Designing a nanobody against a DjlA N-terminal domain protein

An arginine stands out on a loop of the target, a co-chaperone DjlA N-terminal domain-containing protein from Myxococcota. Its positive charge sits between a glycine and a leucine, and helices flank the loop on either side. The binder is a nanobody, and each chain is numbered sequentially as shown. Every structure and every shift in binding described here comes from computation, and none has been checked by experiment.

Target sequence: MDTRTAKCLLLTKVLVADGIMTENERGFLDGAMNRMGLSPDERRRVLNLDGWDDAEQALVGLSNEEKQELVGQLVDAASSDGRLSPLEAQMVKRISAALGVQS

Starting nanobody: QVQLVESGGGLVQAGGSLRLSCAASGSISGDNTNGWYRQAPGKQRELVAAIIALGYKKYADSVKGRFTISRDNAKNTVYLQMNSLKPGDTAVYYCNLQKYSGDGSDDYWGQGTQVTVSS

At the start, the target's Arg83 forms a salt bridge with the binder's Asp107 and a hydrogen bond with its Asn96, both in CDR3. The binder's Tyr37, Lys58, Gln98 and Tyr100 hydrogen-bond to the nearby target backbone. CDR2 lies against the helices, and Asp31 in CDR1 pairs with the target's Lys93. Each mutant is made from, and compared with, the best sequence so far, called the working design.

Mutant 1. With I52V, affinity for the target will probably decrease. Ile52 in CDR2 rests against the target's Val75, Gly82 and Leu84. Valine keeps the branched shape but is a carbon shorter, so it may fill this space less well in the present surroundings. The mutant cannot be placed reliably on the target, which leaves that idea unconfirmed. The starting sequence remains the working design.

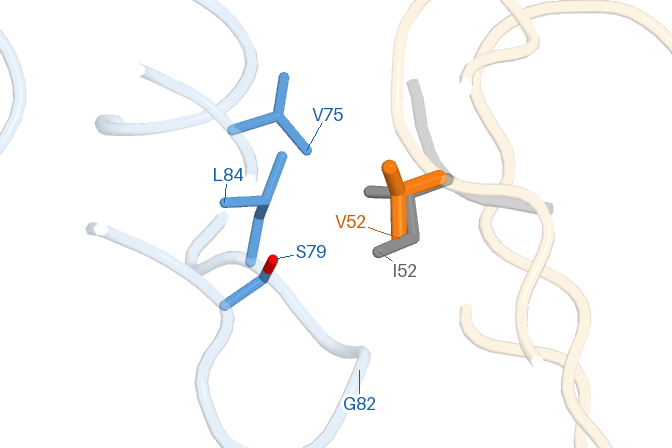
I52V is shown with the old side chain in gray, the new one in orange, and the target's Val75, Ser79, Gly82 and Leu84 in blue. Dashes in these pictures mark polar contacts in a single prediction; the text counts only contacts that most of the models share.

Mutant 2. The computed verdict on A53L is a probable gain in affinity. Ala53 in CDR2 only grazes the target's Val75 and Leu84, whereas leucine reaches far enough to settle against its Leu84, Ala89 and Val92. The binder's framework Tyr37 also picks up contact with the target's Arg83. Covering a hydrophobic patch that alanine leaves underfilled is the likely benefit. A53L joins the working design.

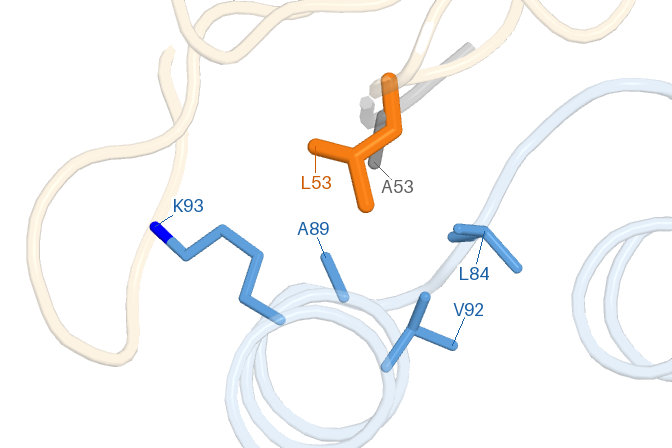
A53L is shown beside the target's Leu84, Ala89, Val92 and Lys93.

Mutant 3. For G104M, predicted affinity stays about level with the working design. Gly104 in CDR3 just brushes the target's Pro86, and methionine does no more despite its length. Backbone hydrogen bonds appear from the binder's Leu54 to the target's Ser103 and from the binder's Gly102 to the target's Gln90, but bring no evident net benefit. Gly104 stays.

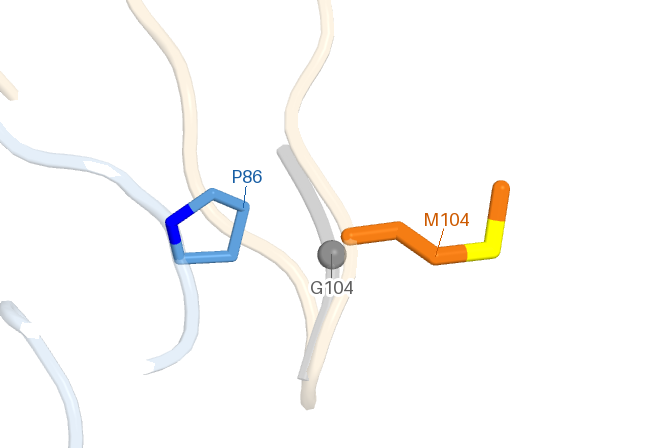
G104M is shown near the target's Pro86.

Mutant 4. D103A is expected to leave the binder's hold on the target much as it was. Asp103 in CDR3 skims the target's Pro86, Leu87 and Gln90, and so does alanine. The carboxylate has no salt bridge or hydrogen bond to give up at the interface, which may be why removing it matters so little. The mutation is not kept.

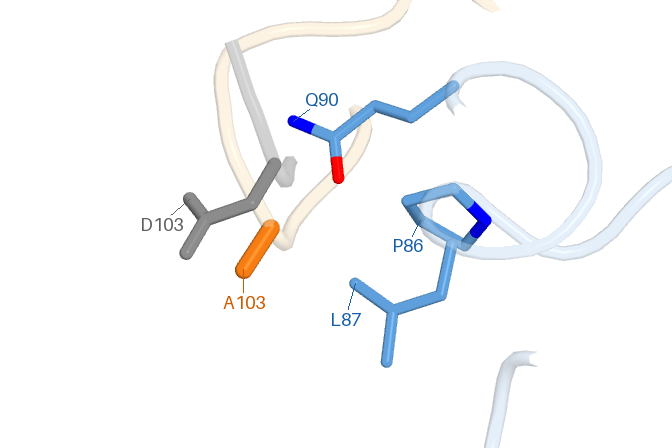
D103A is shown with the target's Pro86, Leu87 and Gln90.

Mutant 5. Owing to L53D, the modelled complex weakens greatly. The binder's Leu53 lies among the target's Leu84, Ala89 and Val92, and with aspartate there no dependable bound arrangement emerges. A carboxylate entering this patch would have to shed water without finding a polar side chain to pair with, a plausible reason why it fails where leucine improves on alanine. Leu53 is retained.

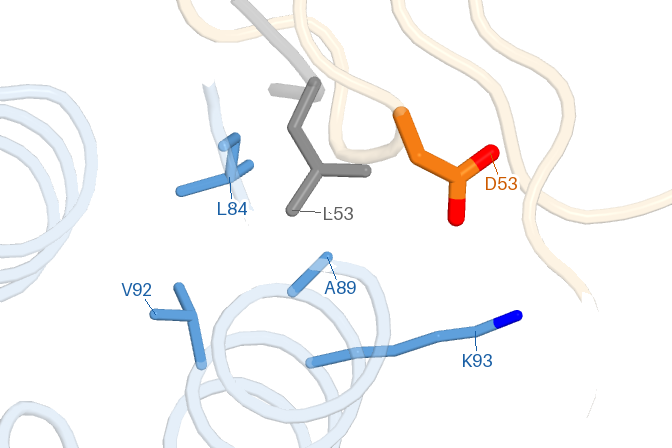
L53D is shown beside the target's Leu84, Ala89, Val92 and Lys93.

Mutant 6. The calculation estimates that Y56L sharply diminishes binding. Tyr56 in CDR2 lies on a target helix at Gly72 and Val75. Glycine leaves an open stretch of helix surface that a flat ring can cover, and branched leucine may fit it poorly. The mutant's position on the target is too uncertain to show its contacts. Tyr56 stays.

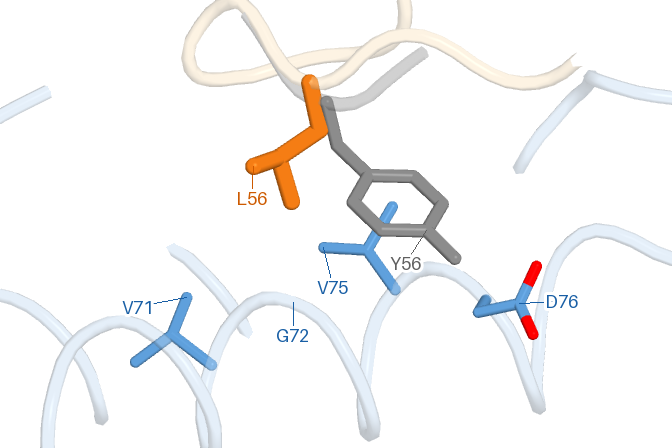
Y56L is shown with the target's Val71, Gly72, Val75 and Asp76.

Mutant 7. With D107Q, affinity is predicted to decrease. Asp107 in CDR3 forms a salt bridge with the target's Arg83. Glutamine still hydrogen-bonds to that arginine and lies against it, but carries no charge. Since contact survives, the loss suggests that the attraction between opposite charges is what counts here. The working design keeps Asp107.

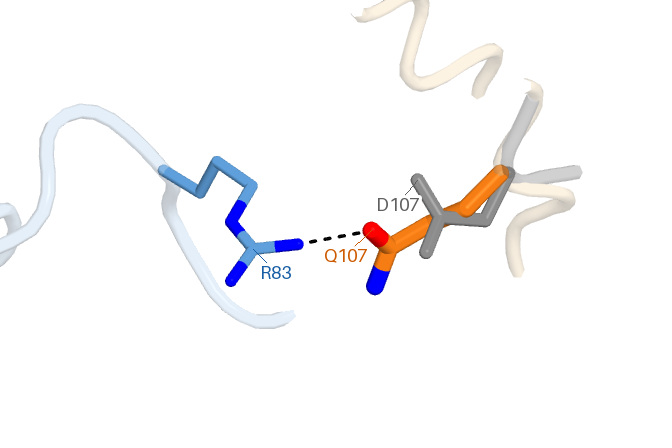
D107Q is shown next to the target's Arg83.

Mutant 8. The prediction for Y100F is probably no real difference. Tyr100 in CDR3 presses against the target's Leu84, Pro86 and Ala89 and hydrogen-bonds to the Leu84 backbone. Phenylalanine keeps the packing but lacks the hydroxyl and loses the bond, while the binder's Ile52 and Leu53 slip off that same leucine. The ring appears to supply most of this position's value. Tyr100 stays.

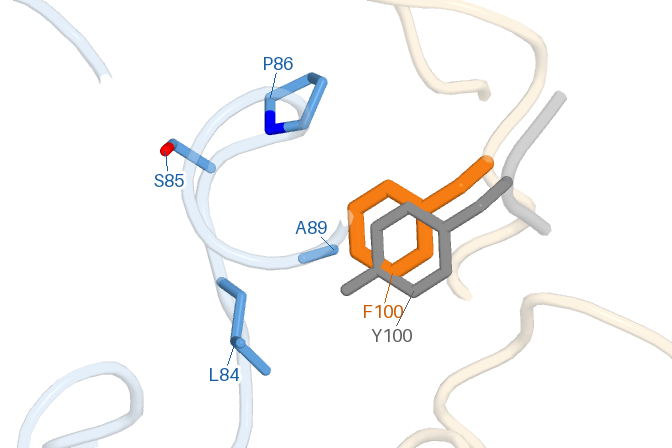
Y100F is shown with the target's Leu84, Ser85, Pro86 and Ala89.

Mutant 9. For Y100Q, computed affinity falls relative to the working design. Glutamine loses the tyrosine's hydrogen bond and makes only glancing contact with the target's Leu84, Pro86 and Ala89. The binder's Ile52 also comes away from the target's Gly82. A flexible polar chain seems a poor substitute for a broad ring on this nonpolar surface, and the mutation is dropped.

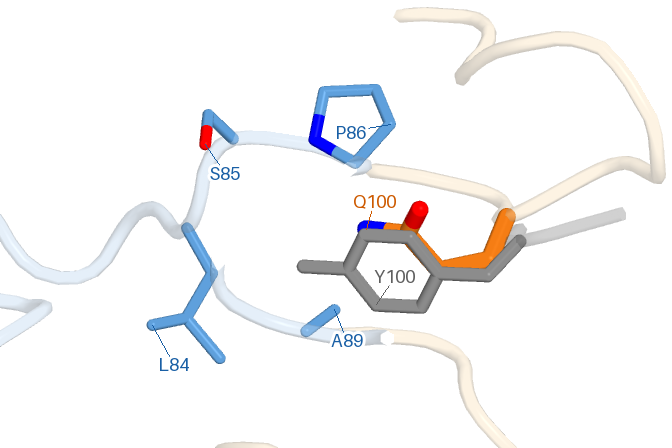
Y100Q is shown beside the target's Leu84, Ser85, Pro86 and Ala89.

Mutant 10. Y100M leaves the binder's predicted hold looser. Methionine still meets the target's Leu84 and Pro86, but gives up the tyrosine's contact with Ala89 and its backbone hydrogen bond. The binder's Tyr37 also stops leaning on the target's Arg83. Set beside phenylalanine, this suggests that hydrophobicity is not enough and that the ring's shape matters. Tyr100 is retained.

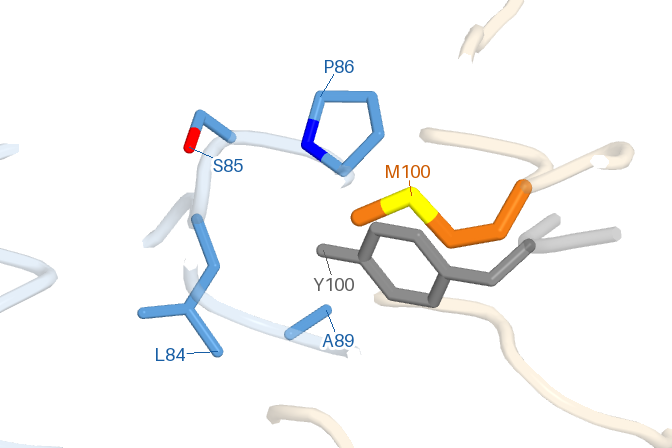
Y100M is shown near the target's Leu84, Ser85, Pro86 and Ala89.

Mutant 11. As a result of Y56K, the complex is expected to weaken substantially. Lysine keeps the tyrosine's contact with the target's Val75 but no longer covers Gly72. A new contact between the binder's Ile52 and the target's Ser79 does not compensate. With leucine also faring badly, the simplest inference is that this helix surface favors a flat aromatic face. Tyr56 remains.

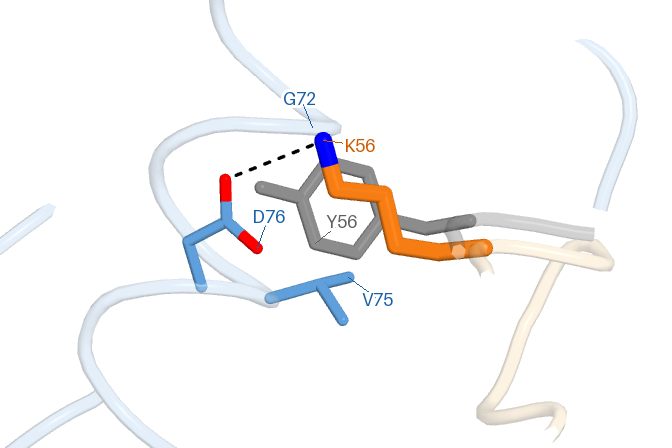
Y56K is shown with the target's Gly72, Val75 and Asp76.

Mutant 12. The model estimates that G55I boosts binding. Gly55 in CDR2 has no lasting contact with the target, while isoleucine reaches Ser103 at the end of the target chain. The binder's Asp31 loses its packing against the target's Lys93. The added contact may outweigh that loss, and replacing glycine could also stiffen the loop. G55I is carried forward with A53L.

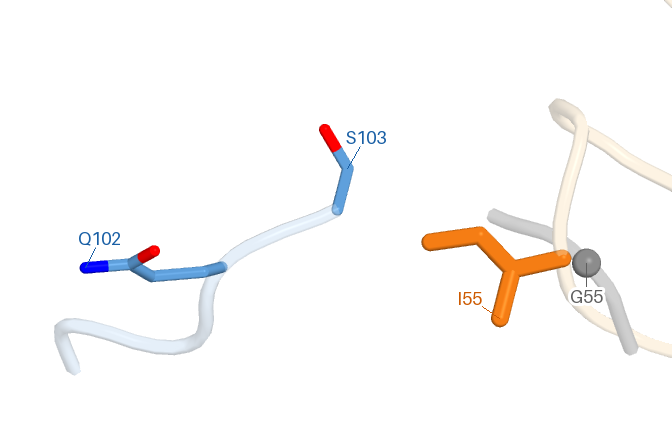
G55I is shown beside the target's Gln102 and Ser103.

Mutant 13. With Q98R, affinity will probably stay put. Like Gln98 in CDR3, arginine hydrogen-bonds to the backbone of the target's Leu84. It also lies against the target's Arg83, bringing positive charges together. On the binder, Asn96 loses its bond to that arginine, Lys58 leaves the target's Ser80, and Tyr37 gains contact with the target's Asp81. These effects may roughly cancel, and Gln98 stays.

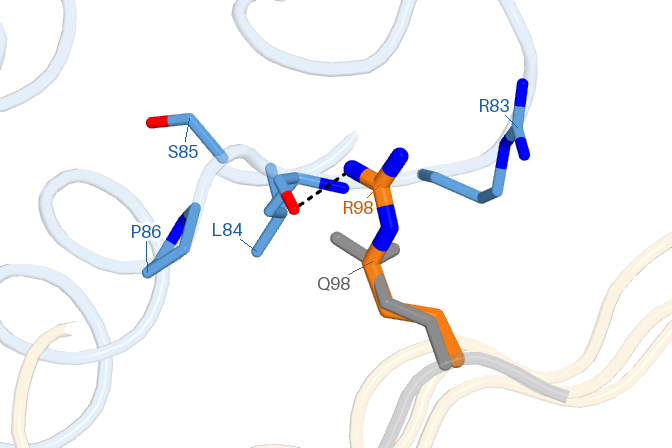
Q98R is shown with the target's Arg83, Leu84, Ser85 and Pro86.

Mutant 14. The computed verdict on I52V, now made alongside A53L and G55I, is a probable gain in affinity. Valine keeps isoleucine's contacts with the target's Val75 and Gly82 but releases Leu84. The binder's Asp31 and Leu53 gain packing against the target's Lys93, and its Tyr56 gains a hydrogen bond to the target's Asp76. In exchange, the binder's Leu47, Tyr56 and Lys58 lose contacts with the target's Gly82, Val71 and Asp76 backbone, respectively. The same mutation hurts the starting design, so context matters. Perhaps once Leu53 covers the target's Leu84, a smaller neighbor lets CDR2 settle better. I52V enters the working design.

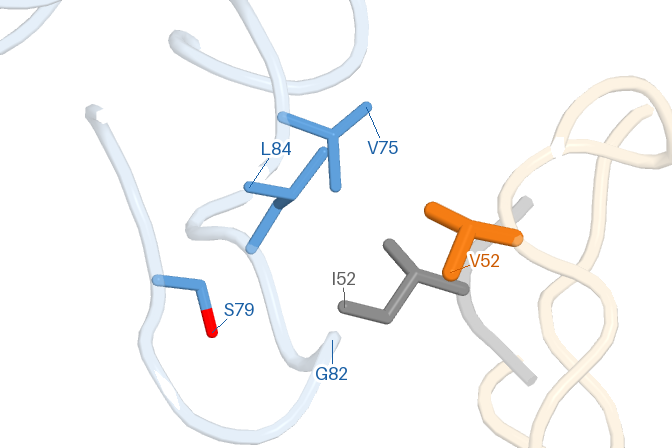
I52V is shown beside the target's Val75, Ser79, Gly82 and Leu84.

Mutant 15. For Y100S, predicted affinity falls. In this working design, Tyr100 rests on the target's Pro86 and Ala89 and bonds to its Leu84 backbone. Serine keeps none of this, only brushing the target's Ala89 and Lys93. It is probably too small to cover the surface, again pointing to the ring's importance. Tyr100 is kept.

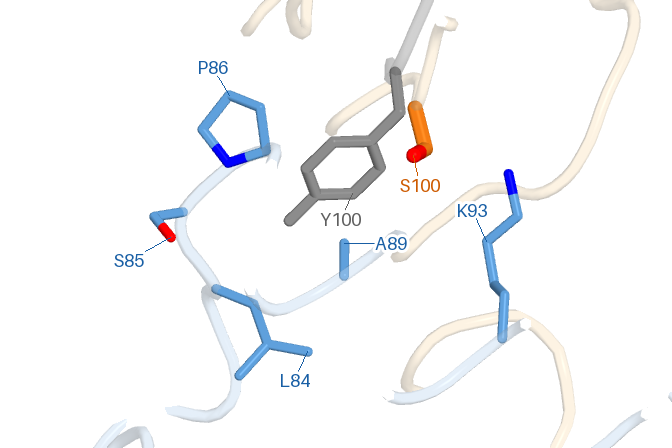
Y100S is shown with the target's Leu84, Ser85, Pro86, Ala89 and Lys93.

Mutant 16. D103G leaves the modelled hold essentially as it was. The binder's Asp103 lightly touches the target's Pro86 and Leu87, and glycine grazes only the proline. The binder's Leu54 gains contact with the target's Ser103, to no clear effect. Together with the alanine result, this suggests that the aspartate side chain contributes little. The working design is unchanged.

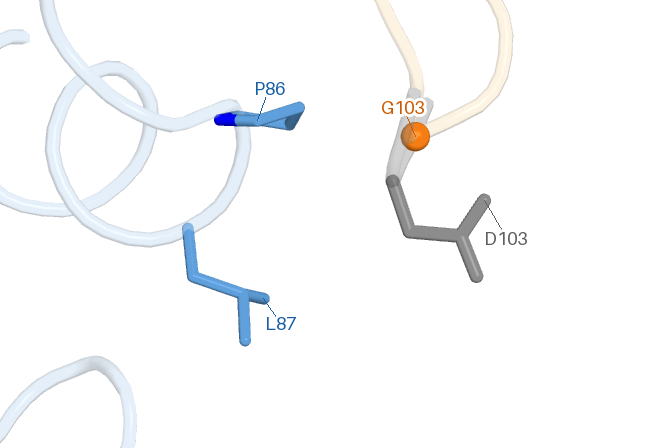
D103G is shown near the target's Pro86 and Leu87.

Mutant 17. Owing to T33L, the complex is predicted to weaken severely. Thr33 in CDR1 scarcely reaches the target's Gly82, whereas leucine presses on its Arg83. The binder's Tyr37 loses contact with that arginine, and its hydrogen bond moves along the target backbone from Asp81 to Gly82. The binder's Leu47 shifts its packing the same way, and its Tyr56 gains the target's Val71. The extra bulk seems to disturb how the target loop sits on the framework. Thr33 stays.

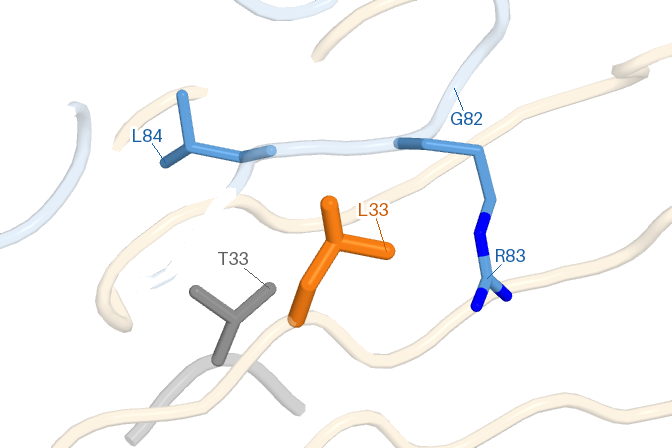
T33L is shown beside the target's Gly82, Arg83 and Leu84.

Mutant 18. The calculation estimates that Y100F, made in the updated working design, does not appreciably change binding. Phenylalanine preserves tyrosine's contacts with the target's Pro86 and Ala89 and loses the hydrogen bond to its Leu84 backbone. The hydroxyl looks dispensable in this background too, but removing it offers no advantage, so Tyr100 remains.

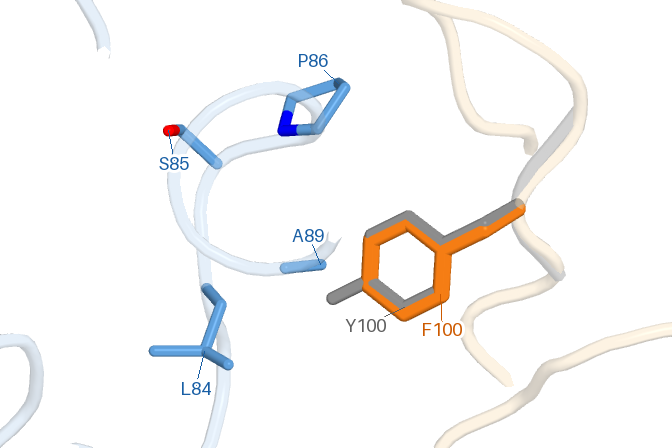
Y100F is shown with the target's Leu84, Ser85, Pro86 and Ala89.

Mutant 19. With S101T, affinity is expected to stay about the same. Neither serine nor threonine at this CDR3 position makes a persistent contact with the target, so the added methyl group presumably has nothing to act on. The mutation is not carried forward.

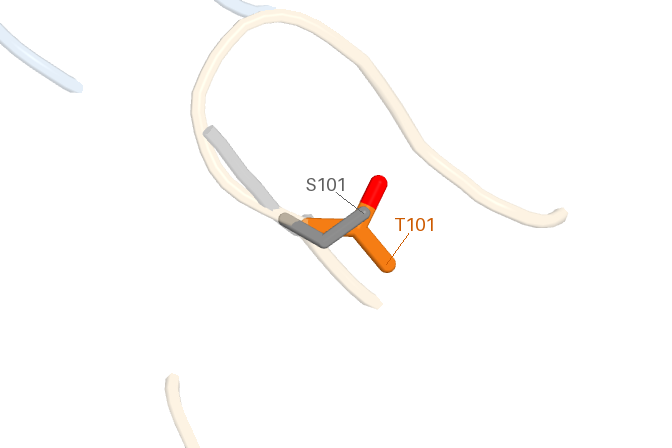
S101T is shown with no target residue close enough to be drawn.

The best design overall carries I52V, A53L and G55I, all in CDR2. It is predicted to bind far better than the starting nanobody, with moderate confidence in the modelled interface.

Final nanobody: QVQLVESGGGLVQAGGSLRLSCAASGSISGDNTNGWYRQAPGKQRELVAAIVLLIYKKYADSVKGRFTISRDNAKNTVYLQMNSLKPGDTAVYYCNLQKYSGDGSDDYWGQGTQVTVSS

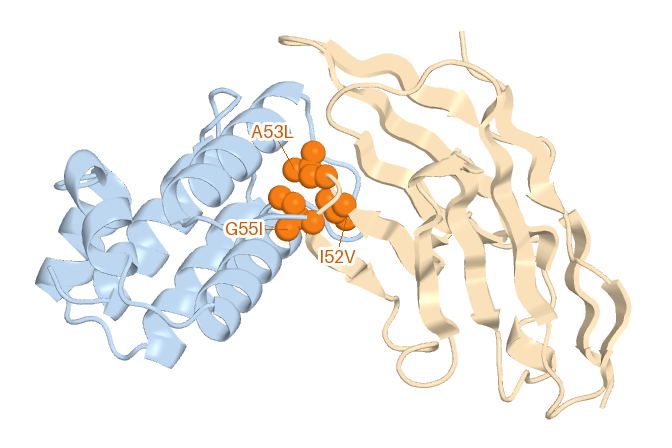
The final complex is shown with the target in pale blue, the binder in pale orange, and the I52V, A53L and G55I side chains as orange spheres.

The predictions favor a binder that meets the target's loop with polar groups and covers the flanking helices with nonpolar ones. For the target's Arg83, they prefer a negative partner, the binder's Asp107, to a neutral amide. The binder's Asn96 also bonds to that arginine, while its Tyr37 and Gln98 bond to the loop backbone. Salt bridges from the binder's Asp31 and Lys58 to the target's Lys93 and Asp76 complete the polar contacts, although no mutant tests them directly.

On the helices, the predictions favor leucine at binder position 53, filling the patch formed by the target's Leu84, Ala89 and Val92. They also favor isoleucine at binder position 55 and, with both in place, valine at 52. Aromatic rings suit binder positions 56 and 100: tyrosine over the target's Gly72 and Val75, and tyrosine or phenylalanine over its Pro86 and Ala89.

On the binder, the changes to avoid are a negative charge at 53, loss of either ring, and leucine-sized bulk at 33. The substitutions tried at 101, 103 and 104, at or beyond the edge of the interface, make little difference to predicted binding.